The target is a region of a DNA polymerase beta domain protein. Its binding site combines exposed hydrophobic side chains on helices with neighboring strands, loops and charged residues.

Target sequence: MQAIKEQNLKEQVFEFLKTHKDELYEKFGVLHGGFFGSVAKGKEKENSDIDIYVEIEYSRIDLNAYLELIEYLEKAFKRKVDIITSNQLKHMRNHYKQNIIKNEIIHVF

Starting binder, a 70-residue minibinder: SIEALLRILEKEFPGKRPKRMIKYLREAYEKGKFDKEKILREVEEADPEEAKSLRKILRIVFKYLKKEEQ

Predicted starting complex, target first:
Amino acid sequence: MQAIKEQNLKEQVFEFLKTHKDELYEKFGVLHGGFFGSVAKGKEKENSDIDIYVEIEYSRIDLNAYLELIEYLEKAFKRKVDIITSNQLKHMRNHYKQNIIKNEIIHVF
Amino acid sequence: SIEALLRILEKEFPGKRPKRMIKYLREAYEKGKFDKEKILREVEEADPEEAKSLRKILRIVFKYLKKEEQ
């Protein structure tokens, strides 16, 4: 059995964010998008969540749009998505975890 | 009913921020007015694990409320 040419989850997340950046901005106010955690490190398990990083323009987003963003991403990846915003990361009190996440983020746009 | 849902969520999510959110959602529903900026701020101030719980609660409650409006 040869290695299957499958786009791994890391590549799928990268390409989705890259190719959908305009829609993410227009519908959900996403200014910058990236991902981190097990998928970014290529260590995801079958049921691992996808950890998404976003910077949001809050003049364009409300609670409904925020919750719809999560659902939109979960539909796209057919997998649970967890989001951290730039504000949430900036004010994270656990500085050890904050630094780990900052160093793990693959910034797509 | 919304009260039955909120009681289930209180059992599922026993943390301090989830309980505070559920109490707020109950009060806001009774008044017919949700302060969406306050809700979003609470999610963003929570550590990652509590934020996950808050998002689950919010998705469940607002999905139920959207259905109720039909």
């Amino acid at each position: 059995m040869q290695a299957i040419k499958e786009q791994n989850l890391k590549e799928q997340v990268f390409e989705f964010l890259k190719t959908h950046k305009d829609e993410l901005y227009e519908k959900f106010g996403v200014l910058h998008g990236g991902f981190f955690g097990s998928v970014a490190k290529g260590k995801e398990k079958e049921n691992s969540d996808i950890d998404i990083y976003v910077e949001i323009e809050y003049s364009r987003i409300d609670l409904n749009a925020y919750l719809e963003l999560i659902e939109y991403l979960e539909k796209a990846f057919k997998r649970k998505v967890d989001i951290i915003t730039s504000n949430q990361l900036k004010h994270m009190r656990n500085h050890y975890k904050q630094n780990i996440i900052k160093n793990e983020i693959i910034h797509v746009f | 009913s919304i009260e039955a849902l909120l009681r289930i969520l209180e059992k599922e999510f026993p943390g301090k921020r989830p309980k505070r959110m559920i109490k707020y959602l109950r009060e806001a529903y009774e008044k017919g007015k949700f302060d969406k900026e306050k809700i979003l701020r609470e999610v963003e101030e929570a550590d990652p694990e509590e934020a996950k719980s808050l998002r689950k609660i919010l998705r469940i409650v607002f999905k139920y409320l959207k259905k109720e409006e039909q």

All structures and binding effects here are computed predictions, with no experimental measurements behind them. Each variant edits the binder and is compared with the best design so far, which changes only when an edit is kept.

## Variant 1

Problem: Ile39, in the binder's third helix, touches target Leu63. What does Ile39 to Leu do?

Solution: The edit is predicted to be harmless but brings no gain. Leucine keeps the contact, so either isomer seems to suit this hydrophobic spot.

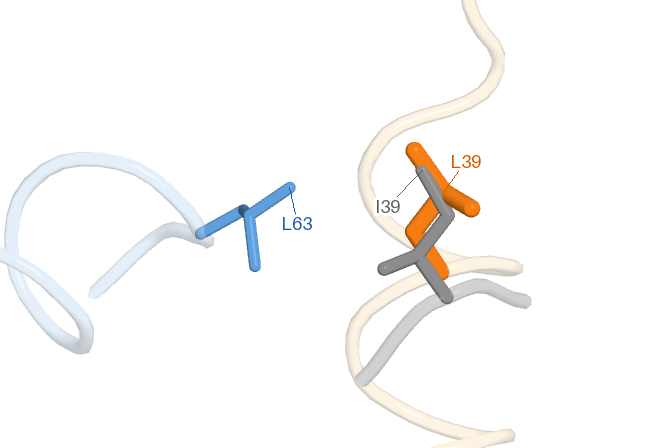
Ile39 to Leu beside Leu63, with the old side chain gray, the new one orange and target residues blue. In every panel, a dashed line is a polar contact in that particular model; the text counts only contacts that most of the models share.

## Variant 2

Problem: Leu58, in the fourth helix, rests against target Leu67. How does Leu58 to Met fare?

Solution: The prediction is essentially unchanged. Methionine still reaches target Leu67, probably because its flexible chain adapts to leucine's space.

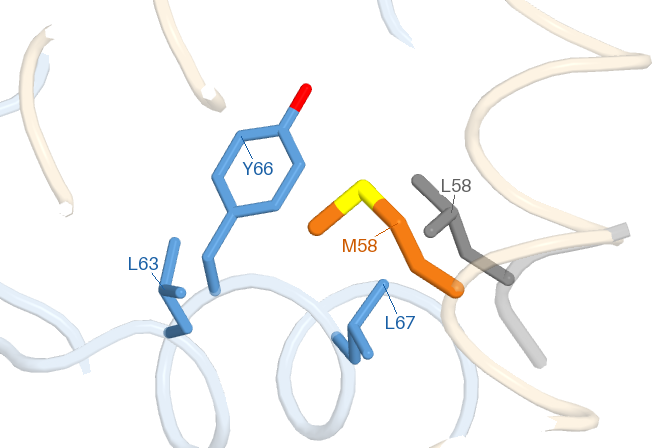
Leu58 to Met near target Leu63, Tyr66 and Leu67.

## Variant 3

Problem: What about Leu58 to Phe, at the same contact with target Leu67?

Solution: This is predicted to be very harmful, and no reliable bound arrangement emerges. A rigid ring may not fit where leucine and methionine do.

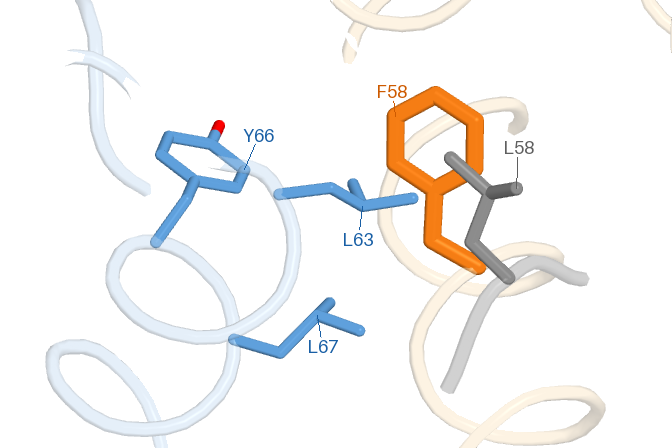
Leu58 to Phe near target Leu63, Tyr66 and Leu67.

## Variant 4

Problem: Phe13 lies in a binder loop, without lasting target contact. What follows from Phe13 to His?

Solution: The edit is predicted to be helpful and is kept. Histidine makes no steady contact either. Binder Arg59 gains one with target Leu67, but so it does in variant 1, so the contacts do not explain the benefit.

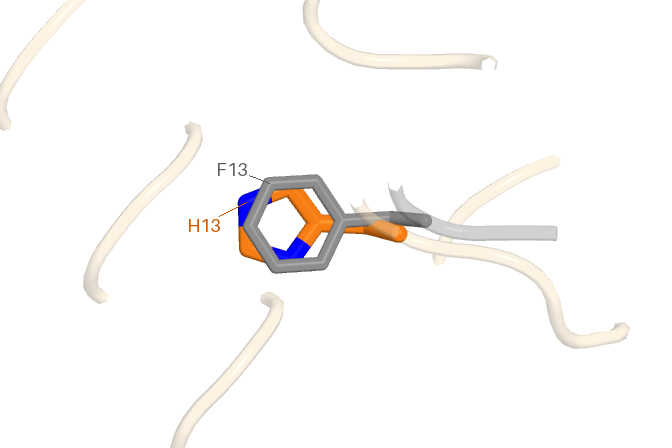
Phe13 to His, with no target residue close enough to draw.

## Variant 5

Problem: Leu40, in the third helix, lies against target Tyr58 and Tyr66. What does Leu40 to Tyr do?

Solution: It is predicted to be harmful. Tyrosine retains both partners and polar contacts appear elsewhere, but binder Lys36 loses target Leu63, and binder Val43 loses target Tyr66 and Gln88. The larger ring probably displaces its helix.

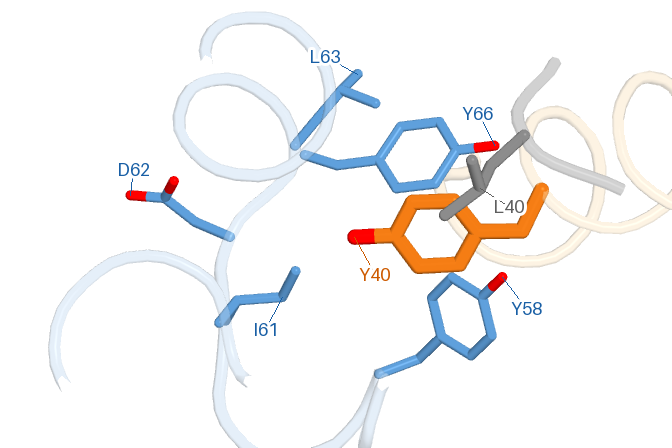
Leu40 to Tyr amid target Tyr58, Ile61, Asp62, Leu63 and Tyr66.

## Variant 6

Problem: Arg59, in the fourth helix, touches target Leu67 and forms a salt bridge with target Glu74. What happens with Arg59 to Leu?

Solution: The predicted effect is neutral. Leucine meets target Leu67 and Glu71, and this packing may offset the lost bridge.

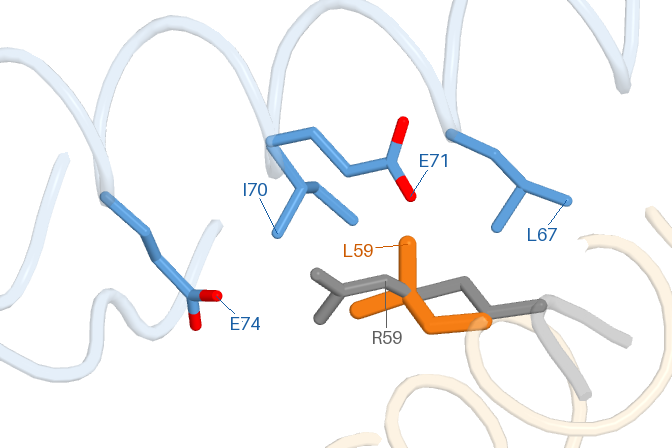
Arg59 to Leu near target Leu67, Ile70, Glu71 and Glu74.

## Variant 7

Problem: Lys52, in the fourth helix, bridges to target Asp49 and touches target Asp82. How does Lys52 to Arg compare?

Solution: Predicted to be harmless, it offers no advantage. Arginine bridges to target Asp82 instead but approaches the positive target Lys97, plausibly an even trade.

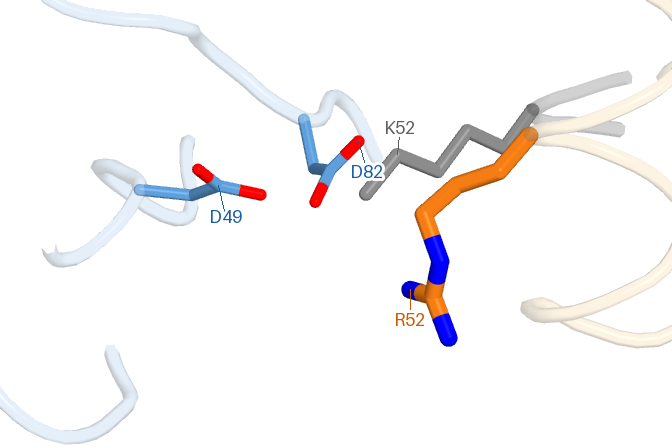
Lys52 to Arg beside target Asp49 and Asp82.

## Variant 8

Problem: Ile39 touches target Leu63. Arg55, in the fourth helix, lies against target Tyr66 and Ile70, bridges to Asp82 and hydrogen-bonds to the Ile83 backbone. What do Ile39 to Leu and Arg55 to Gln do together?

Solution: The pair is predicted to be helpful, and both edits are kept. Leu39 preserves its contact. Gln55 gives up arginine's polar links, stays against target Tyr66 and Ile70, and hydrogen-bonds to Tyr66. Since Ile39 to Leu alone was neutral earlier, glutamine is the likelier cause, perhaps because a shorter, uncharged chain suits these largely hydrophobic neighbors.

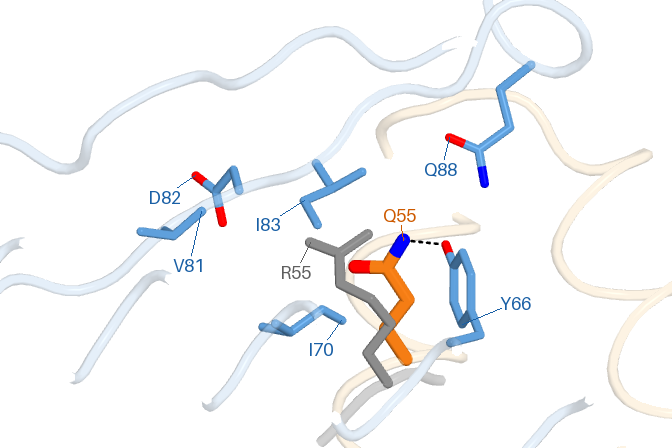
Arg55 to Gln near target Tyr66, Ile70, Asp82, Ile83 and Gln88.

## Variant 9

Problem: Lys19, in the second helix, has no persistent target contact. What comes of Lys19 to Arg?

Solution: No real change is predicted. Arginine keeps the charge and likewise finds no partner on the target.

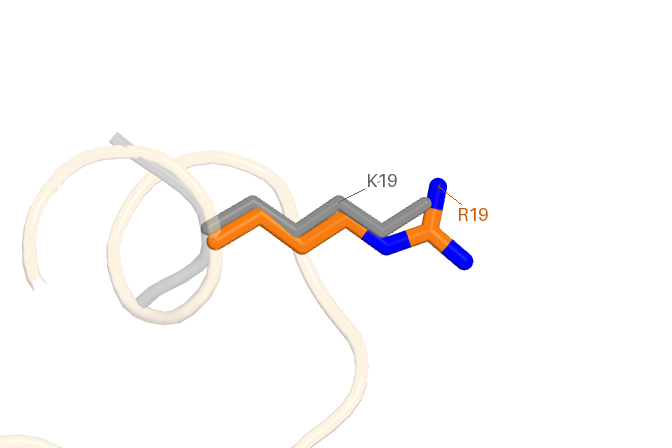
Lys19 to Arg, with no target residue within drawing range.

## Variant 10

Problem: Asp47, in a binder loop, holds target Arg93 through a salt bridge and a hydrogen bond to its backbone. Phe62, in the fourth helix, touches target Leu63. What do Asp47 to Tyr and Phe62 to Val do?

Solution: Together they are predicted to be very harmful, and the binder shifts. Tyr47 loses target Arg93, making a backbone hydrogen bond to target Gln88 instead, while Val62 still reaches target Leu63. The lost loop anchor, the smaller hydrophobic side chain, or both could be responsible.

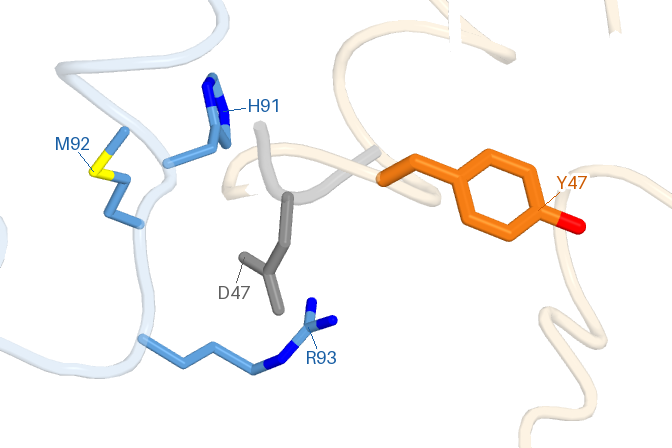
Asp47 to Tyr near target His91, Met92 and Arg93.

## Variant 11

Problem: Gln55 touches target Tyr66 and Ile70 and hydrogen-bonds to the tyrosine. How does Gln55 to Thr fare?

Solution: The edit is predicted to be helpful and is kept. Threonine only grazes target Tyr66, Leu67 and Ile70, so added contact is not the explanation. As with the move from arginine to glutamine, less bulk may let the helix sit more comfortably.

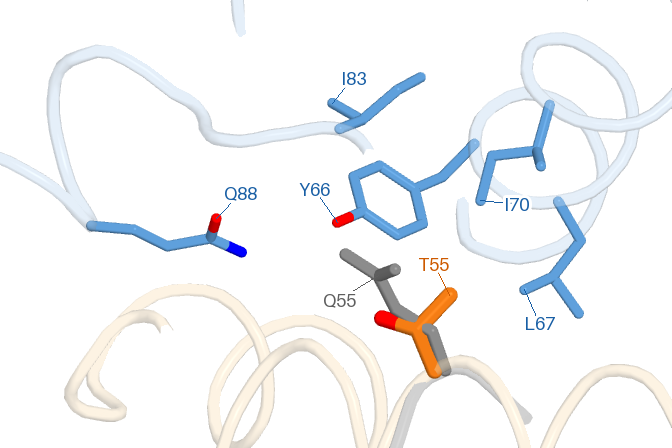
Gln55 to Thr near target Tyr66, Leu67 and Ile70.

## Variant 12

Problem: Ala51, in the fourth helix, sits against target Gln88. What does Ala51 to Leu do?

Solution: It is predicted to be very harmful. Leucine merely brushes target Tyr66, Ile83, Ile84 and Gln88, while binder Leu40, Glu44 and Pro48 each lose a contact. The extra bulk probably wedges the surfaces apart.

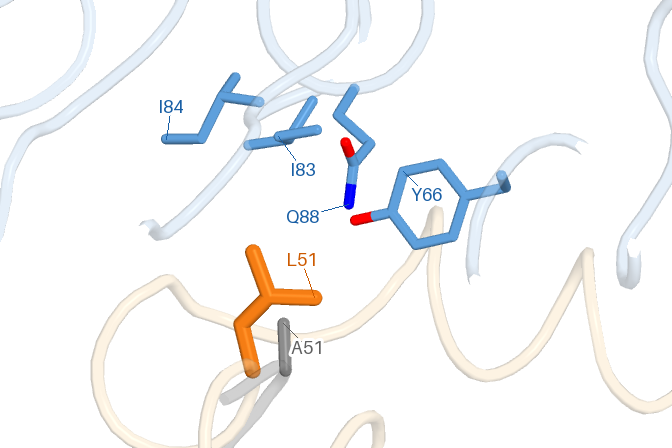
Ala51 to Leu near target Tyr66, Ile83, Ile84 and Gln88, with the old binder laid onto the new pose.

## Variant 13

Problem: Asp47 hydrogen-bonds to the backbone of target Arg93, and Lys52 now bridges to target Asp82. What follows from Asp47 to Leu with Lys52 to Asp?

Solution: The combination is predicted to be very harmful. Leu47 touches target Arg93 without the hydrogen bond, and Asp52 brings negative charge close to target Asp82. Both changes look unfavorable, but their shares cannot be separated.

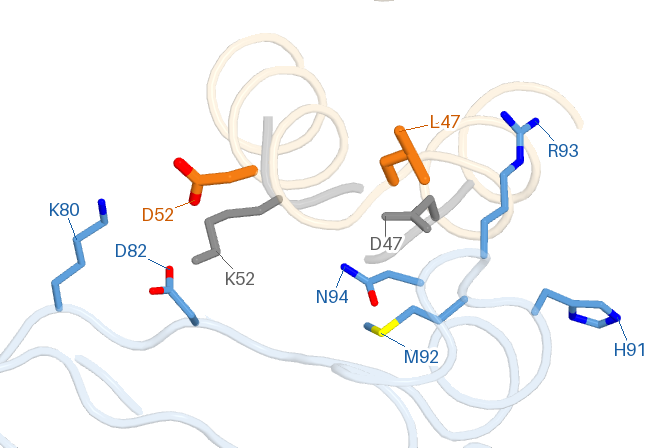
Asp47 to Leu and Lys52 to Asp near target Lys80, Asp82, Met92 and Arg93.

## Variant 14

Problem: Glu44, in the third helix, touches and hydrogen-bonds to target Tyr58 and Thr85, with a backbone hydrogen bond to target Asn87. What does Glu44 to Val do?

Solution: The swap is predicted to be harmless, without a gain. Valine keeps only a contact with target Tyr58, suggesting that the hydrogen bonds contribute little overall.

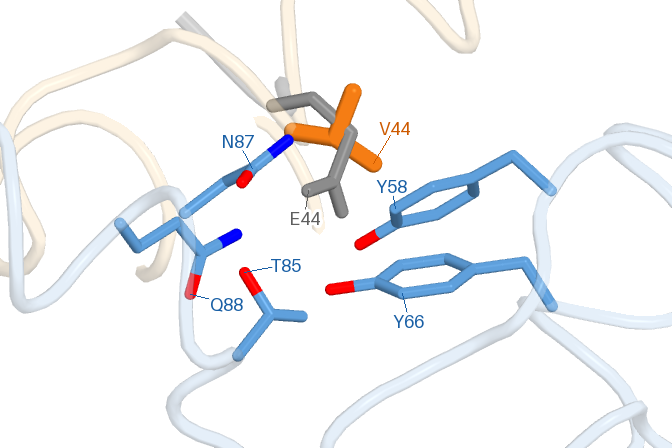
Glu44 to Val near target Tyr58, Tyr66, Thr85 and Asn87.

## Variant 15

Problem: Lys63, in the fourth helix, just reaches target Glu71. What about Lys63 to Arg?

Solution: The prediction stays about level. Arginine forms a salt bridge with target Glu71, but water probably competes for such a peripheral pair.

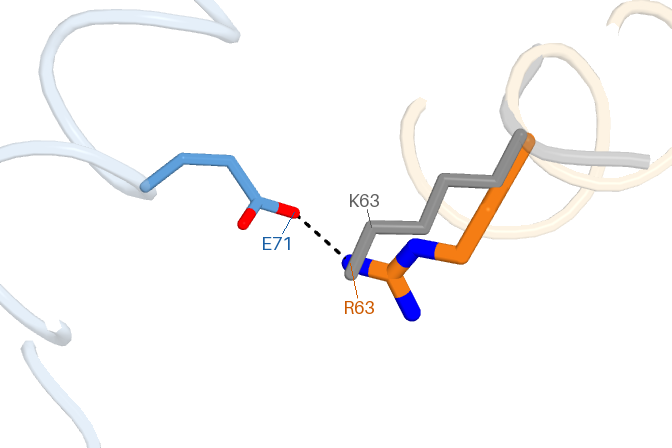
Lys63 to Arg beside target Glu71.

## Variant 16

Problem: Glu44 still makes its polar contacts with target Tyr58, Thr85 and Asn87. How does Glu44 to Phe fare?

Solution: This edit is predicted to be helpful and is kept. The ring nestles among target Ile56, Tyr58, Ile61, Tyr66 and Thr85, and binder Thr55 gains a hydrogen bond to Tyr66. Phenylalanine apparently fills a hydrophobic pocket that valine is too small to span.

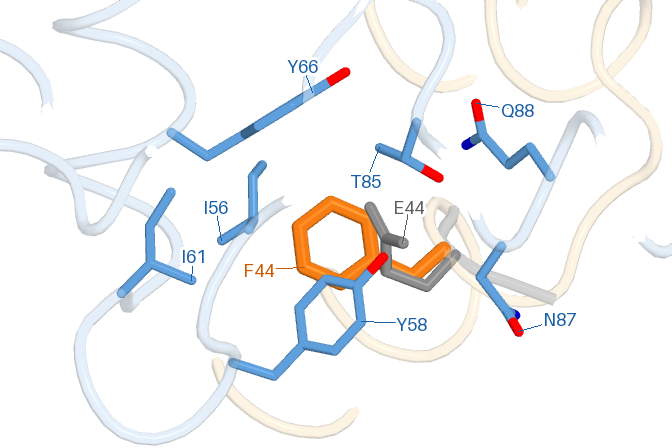
Glu44 to Phe amid target Ile56, Tyr58, Ile61, Tyr66 and Thr85.

## What the target wants

Variant 16 is the best design overall, carrying Phe13 to His, Ile39 to Leu, Glu44 to Phe and Arg55 to Thr. It is predicted to be far better than the start, with a confidently modelled interface.

Final sequence: SIEALLRILEKEHPGKRPKRMIKYLREAYEKGKFDKEKLLREVFEADPEEAKSLTKILRIVFKYLKKEEQ

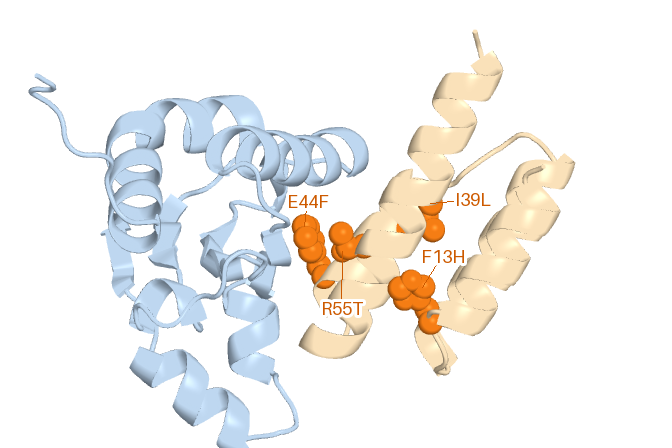
The final complex, with the target pale blue, the binder pale orange and side chains that differ from the start as orange spheres.

The predictions favor a hydrophobic center around target Leu63 and Tyr66, covered by binder Leu39, Leu40, Val43 and Phe62, with an aromatic ring at binder position 44 reaching toward target Ile56 and Ile61. Small side chains suit the binder's fourth helix: alanine at 51 and threonine at 55.

At the edges, they favor retaining binder Asp47 by target Arg93 and a positive residue at 52 by target Asp82, though the evidence for avoiding other choices comes from paired edits. Salt bridges from binder positions 59 and 63 appear optional. The clearest thing to avoid is misplaced bulk in the binder: tyrosine at 40, leucine at 51 or phenylalanine at 58.